Substitutions in a nanobody designed against XisI

The target is the XisI protein from Chloroflexota.

Target sequence: MDRIDDYVEVVRHAVADYANATTFQASTFFSQDDEHDIYSVIVVPDLPRPFPARVVVMARIVGENIVIDEDTTDRPLYEALLRRGIPREKIILAYAGEQPPASN

Starting nanobody: QVKLEESGGGLVQAGRSLRLSCAASEHTSRFELLGWFRQAPGKERESVAVIAVESDYTSYADSVKGRFTISRDNAKKTLYLQMNSLKPEDTAVYYCAALNVFLLSRSSWGQGTQVTVSS

A model of the two together, with the target as the first chain:
Amino acid sequence: MDRIDDYVEVVRHAVADYANATTFQASTFFSQDDEHDIYSVIVVPDLPRPFPARVVVMARIVGENIVIDEDTTDRPLYEALLRRGIPREKIILAYAGEQPPASN
Amino acid sequence: QVKLEESGGGLVQAGRSLRLSCAASEHTSRFELLGWFRQAPGKERESVAVIAVESDYTSYADSVKGRFTISRDNAKKTLYLQMNSLKPEDTAVYYCAALNVFLLSRSSWGQGTQVTVSS
């Protein structure tokens, strides 16, 4: 049985793994908004600020779909989701111009 | 893929100056930092100087502050390291880098240029 609640935990863990990256003069943080099912990793420069803080990856659950709004990595989040059993048709690569299925 | 090529290394007497250049094959605007690193025999590679792409903020290793200056010319796609008051302990292979601070695997490195400082 496919339940969207089961996908929430998969998505959260897959996104959070990106906060484990080795960085240079920068820190990474996992951030979540459970009310809206938004999961992200942000990179922040060490002080002083030589570059702006940036979203590295961001995914949210919208209805029955997983929308990936941002992925700046060389190890795409959607591939990690596929390996964890999420069907490709439920994944929307918004950062690449895909649109969610039309609704009534 | 940006390619980086260092030049300007060589043998120099202590107290003298040397200027390293690093030519980039394309603009480096997609990186956060540009920098010079060095590796002496038997030691780990260390950061010498970095310059932020967006702000031109610079940072130096304590051992080179006041003696070395990092700069760049975006029109020539070239990064520089002016090394003044050279000491024998500055002897190393110097590497140019364009850094992606989150995805270090997408950073680009030059092949290195040898700097040897004799007493």

Every binding outcome here is computed from a predicted structure, and nothing is measured.

The first variant combines L33V in CDR1 with Y57F in CDR2, and it ranks lower than the starting design. Originally L33 touches target F24, and Y57 touches target P48. Shortening the leucine or removing the tyrosine hydroxyl could be responsible, but the variant cannot be placed reliably on the target.

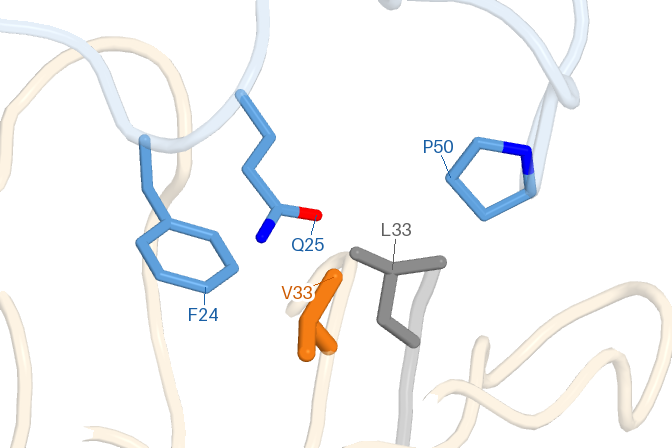
L33V near target F24, Q25 and P50, with the old side chain gray, the new one orange and target residues blue. Each close-up shows one of several predicted models, with close polar atoms joined by dashes; a bond that most other predictions lack is treated as absent in the text.

L99F in CDR3 is predicted to strengthen binding greatly, and this variant becomes the current lead. Both side chains rest against target F24, so the gain plausibly comes from a broader, aromatic surface meeting that ring. The rest of the loop also sits differently: binder F102 now lies against target V43, F51, R54 and V56, and binder L104 moves from target T23 to Y18, A21, V56 and T73.

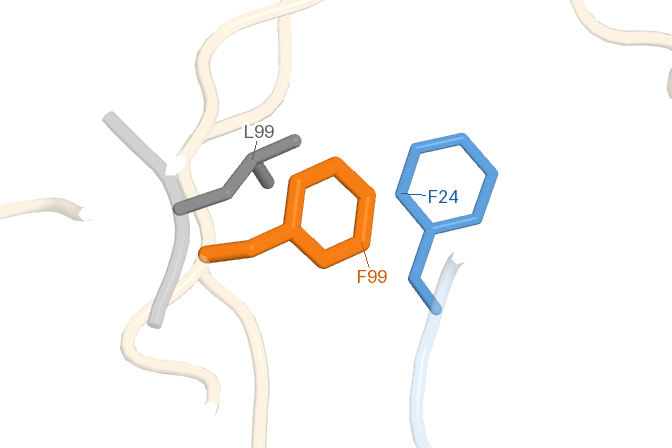
L99F beside target F24.

With V101R and L103F, both in CDR3, predicted affinity decreases sharply. In the current lead, V101 touches target F51, while L103 lies along target T73 and D74 and forms a backbone-to-backbone hydrogen bond with the latter. No dependable pose emerges, but a charge beside a hydrophobic ring or extra bulk at 103 could be the cause.

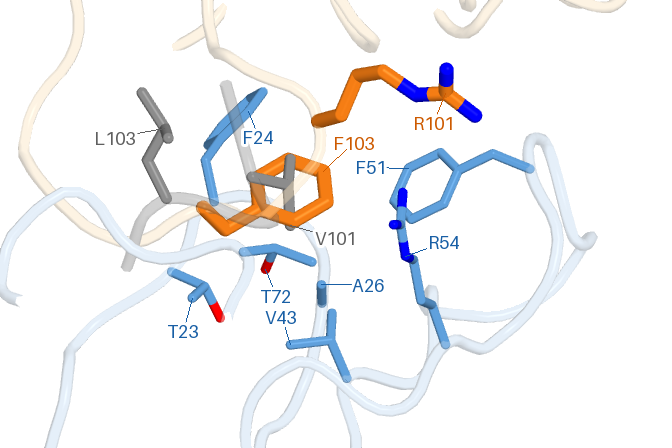
V101R and L103F laid onto the earlier pose, near target F24, F51, R54 and T72.

L33P together with V50S in CDR2 ranks far lower. Binder L33 and V50 both touch target F24 in the current lead, and L33 also reaches target F51. The new contacts are uncertain, though proline may distort the backbone and serine offers less nonpolar surface.

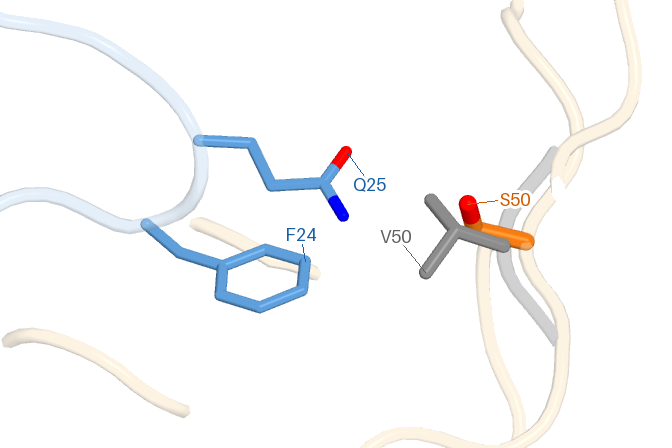
V50S laid onto the earlier pose, with target F24 and Q25.

For V101M alone, the predicted effect is negative. Where valine touches only target F51, methionine also reaches A26, P45 and L47, and its backbone hydrogen-bonds to that of target F24. However, the pose shifts: binder E32 trades its contact with target F51 for a salt bridge to R54, and binder S55 loses its hydrogen bond to the backbone of target P50. The rearrangement may cost more than the longer side chain gains.

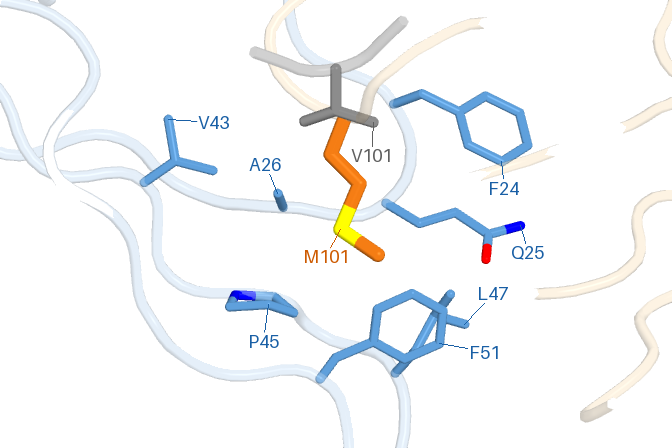
V101M among target F24, A26, P45, L47 and F51.

Pairing F99W with V101S makes the nanobody much less likely to bind, by the model. The replaced residues meet target F24 and F51, respectively. Tryptophan may be too large and serine too small and polar, although the uncertain structure supports neither explanation over the other.

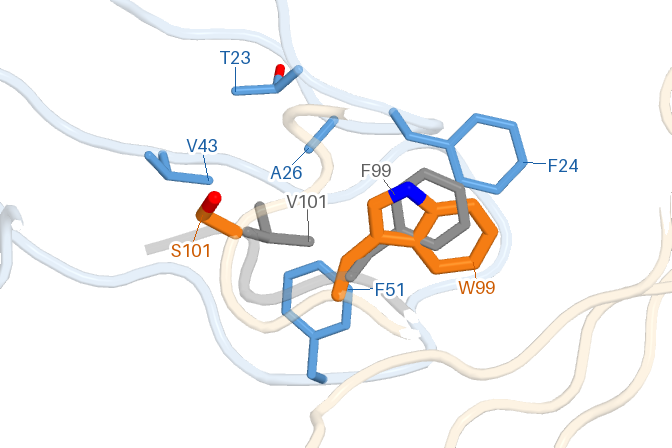
F99W and V101S overlaid on the earlier pose, near target F24, A26 and F51.

L103S by itself is predicted to weaken binding greatly, and it leaves the nanobody without a trustworthy placement. Serine could in principle keep the backbone hydrogen bond to target D74. The loss therefore suggests that the side chain matters too, either by covering target T73 and D74 or by holding the loop in shape.

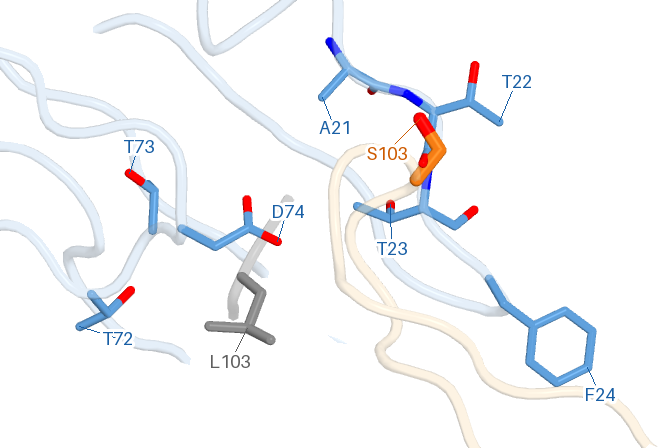
L103S overlaid on the earlier pose, near target T72, T73 and D74.

A variant with L103T and L104V ranks far below the current lead. L104 normally nestles among target Y18, A21, V56 and T73, which the shorter valine may fail to reach. Two adjacent beta-branched residues might also strain the loop, but no reliable pose is available to check.

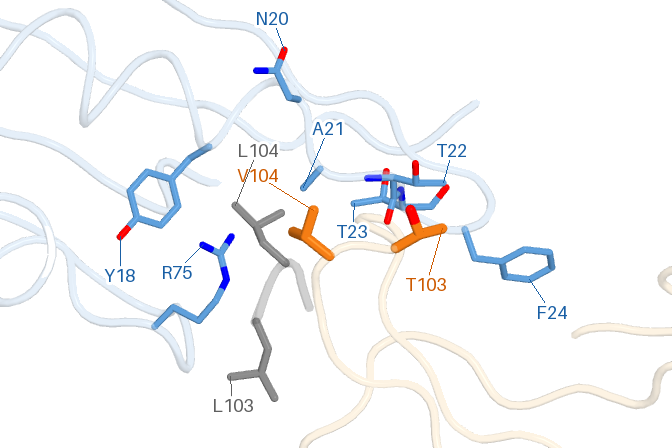
L103T and L104V laid onto the earlier pose, near target Y18, A21, T23 and R75.

F99W returns alongside L104E, and the predicted effect is strongly negative. The variant's position on the target is unresolved. In the old pose, glutamate would bring a charge into the largely nonpolar site around target Y18 and V56, while tryptophan might crowd target F24.

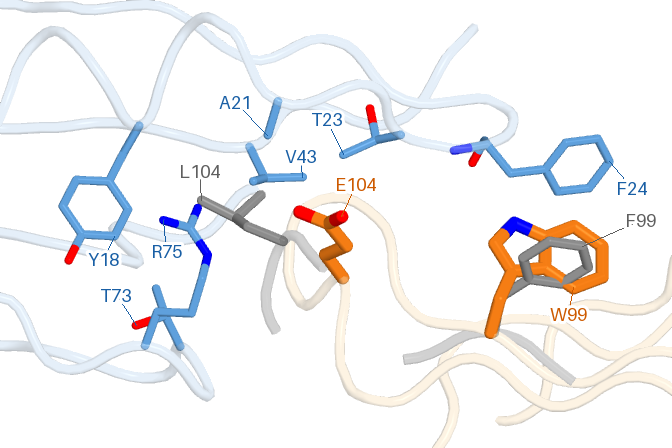
F99W and L104E laid onto the earlier pose, near target Y18, A21, F24 and T73.

Predicted affinity decreases steeply with L33F and F99V. Both original residues touch target F24, and this pair moves the aromatic ring from one position to the other. The model settles on no clear arrangement, so a ring at 33 apparently cannot stand in for one at 99.

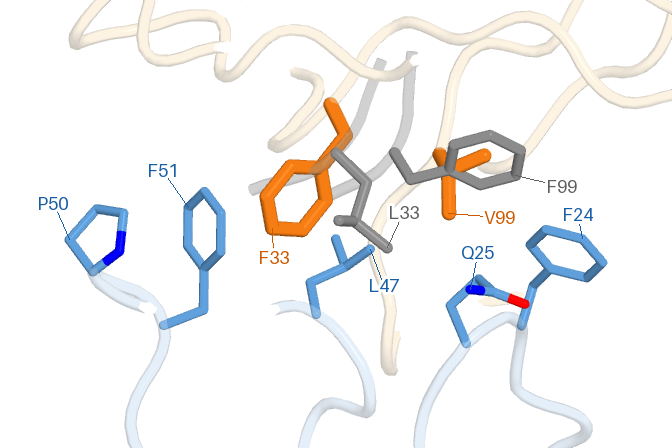
L33F and F99V with target F24, Q25, L47, P50 and F51.

The CDR2 substitutions V50T and Y57D are predicted to weaken binding considerably. In the current lead, V50 meets target F24 and Y57 lies against target P48 and P50. Aromatic rings pair well with prolines, so a small, charged aspartate may suit this spot poorly, but the pose is doubtful and threonine may contribute.

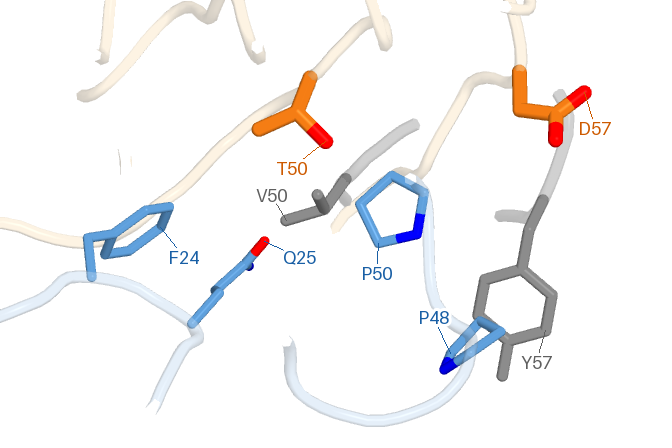
V50T and Y57D with target F24, Q25, P48 and P50.

On its own, L33S ranks far lower. Leucine spans target F24 and F51, and a small polar serine is unlikely to do the same. Although the new geometry is uncertain, this single substitution argues for a sizeable hydrophobic side chain at 33.

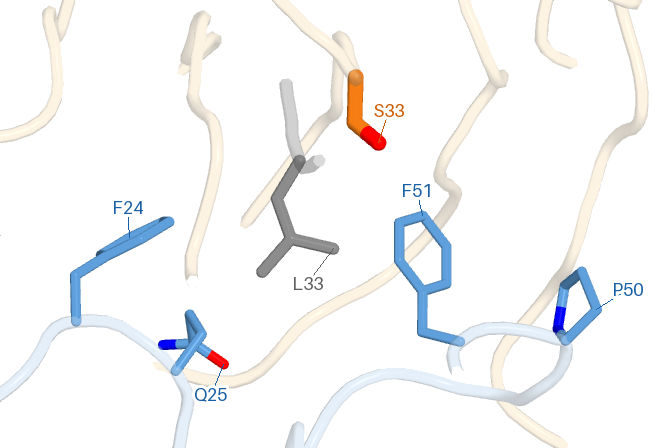
L33S near target F24, Q25, P50 and F51.

The model finds the variant with V101I and F102W less likely to bind. Isoleucine keeps target F51 and adds P45. Tryptophan retains the phenylalanine's contacts, adds target P45 and P52, and hydrogen-bonds to the P52 backbone. Elsewhere some contacts form, but binder L33 and V50 both lose target F24. Extra bulk may ease the nanobody away from that ring, though the contacts alone do not explain the result.

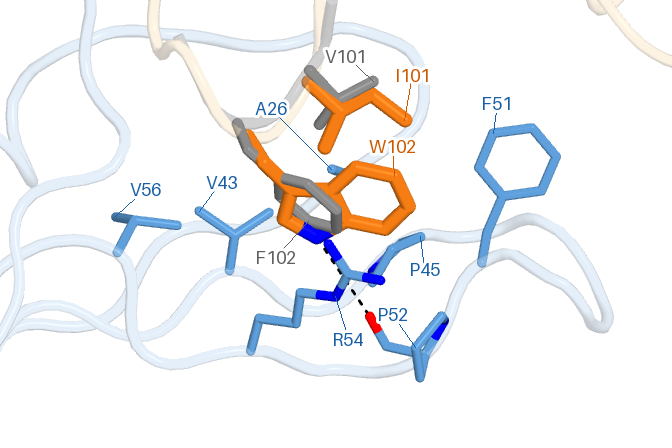
V101I and F102W among target V43, P45, F51, P52, R54 and V56.

When V101M is combined with L103T, predicted affinity increases, and both join L99F in the current lead. Methionine extends from target F51 to Q25, A26 and P45. Threonine gives up packing against target D74 but keeps the backbone hydrogen bond and the contact with T73. Binder L33 and F37 gain target Q25, while binder L33 and V50 again lose target F24, so that loss is evidently tolerable.

Each substitution has already appeared in a lower-ranking variant, V101M alone and L103T with L104V. Perhaps the smaller residue at 103 lets the loop accommodate methionine. The predicted value of a substitution can thus depend on its neighbours.

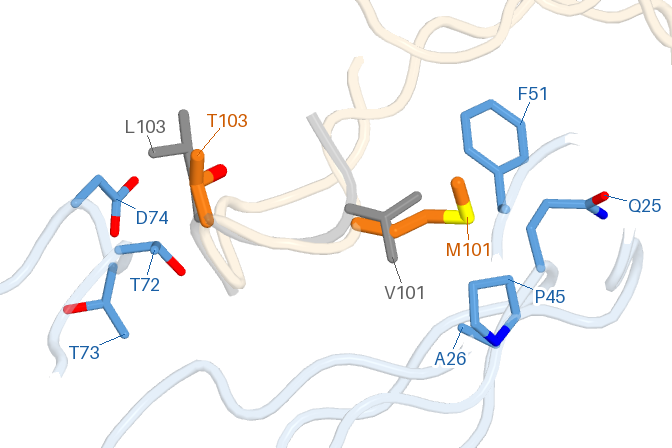
V101M and L103T with target Q25, A26, P45, F51, T73 and D74.

E32D in CDR1 has a large negative predicted effect. Glutamate lies against target F51, whereas aspartate makes no lasting contact with the target. Binder F37 and F99 also lose target Q25, and binder A52 loses target P50. Since the charge is unchanged, side-chain length is probably what matters.

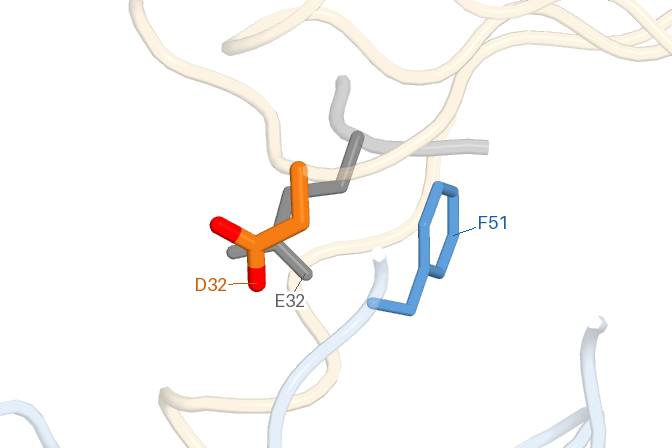
E32D beside target F51.

The variant with R30S in CDR1 and S107D in CDR3 ranks higher and becomes the current lead. Neither arginine nor serine at 30 engages the target consistently, nor does S107. D107, by contrast, touches target T23 and hydrogen-bonds to it and to the backbone of target F24. Binder R45 also gains target F24, and binder L104 regains target A21. A carboxylate is a good hydrogen-bond acceptor, which makes S107D the likelier contributor, but no variant separates it from R30S.

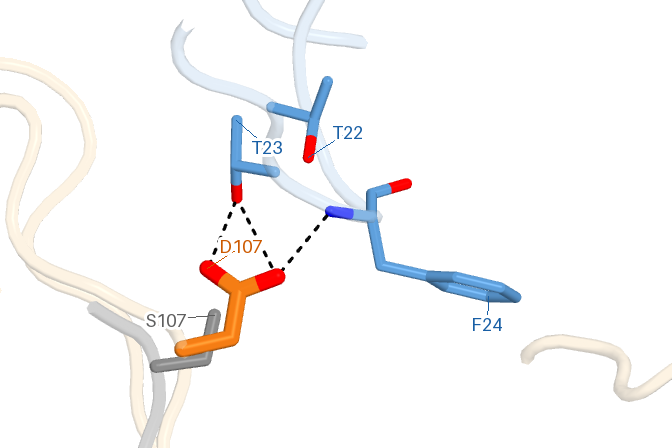
S107D near target T22, T23 and F24.

The best design overall carries R30S, L99F, V101M, L103T and S107D. It ranks far higher than the start, and its interface is predicted with confidence.

Final nanobody: QVKLEESGGGLVQAGRSLRLSCAASEHTSSFELLGWFRQAPGKERESVAVIAVESDYTSYADSVKGRFTISRDNAKKTLYLQMNSLKPEDTAVYYCAAFNMFTLSRDSWGQGTQVTVSS

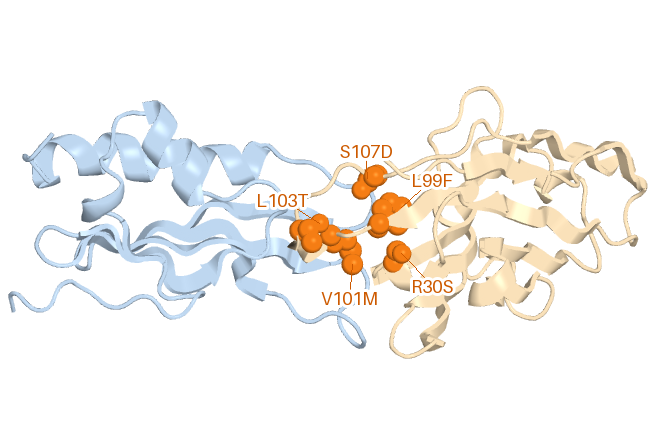
The whole final complex, with the target pale blue, the binder pale orange and side chains that differ from the start as orange spheres.

The predictions favor a binder that covers target F24 and F51 with well-fitted, mostly hydrophobic side chains. Target F24 is met by phenylalanine at binder 99, supported by framework F37, R45 and W109. Target F51 is met by the binder's full-length glutamate at 32, leucine at 33, phenylalanine at 102 and methionine at 101, the last favored when paired with threonine at 103. The best design also keeps L104 against target Y18 and V56, and Y57 against target P50. Polar anchoring comes from the backbone of binder 102 to 104 bonding to target T72, D74 and R75, from binder S105 bonding to target D74, and from aspartate at 107 beside target T23.

The predictions argue against serine at binder 33 or 103 and against shortening E32. Less directly, because these come only in pairs, they disfavor tryptophan at 99 or 102 and charged residues at 57, 101 or 104. They reward a CDR3 whose residues fit together more reliably than they reward extra contacts at any one position.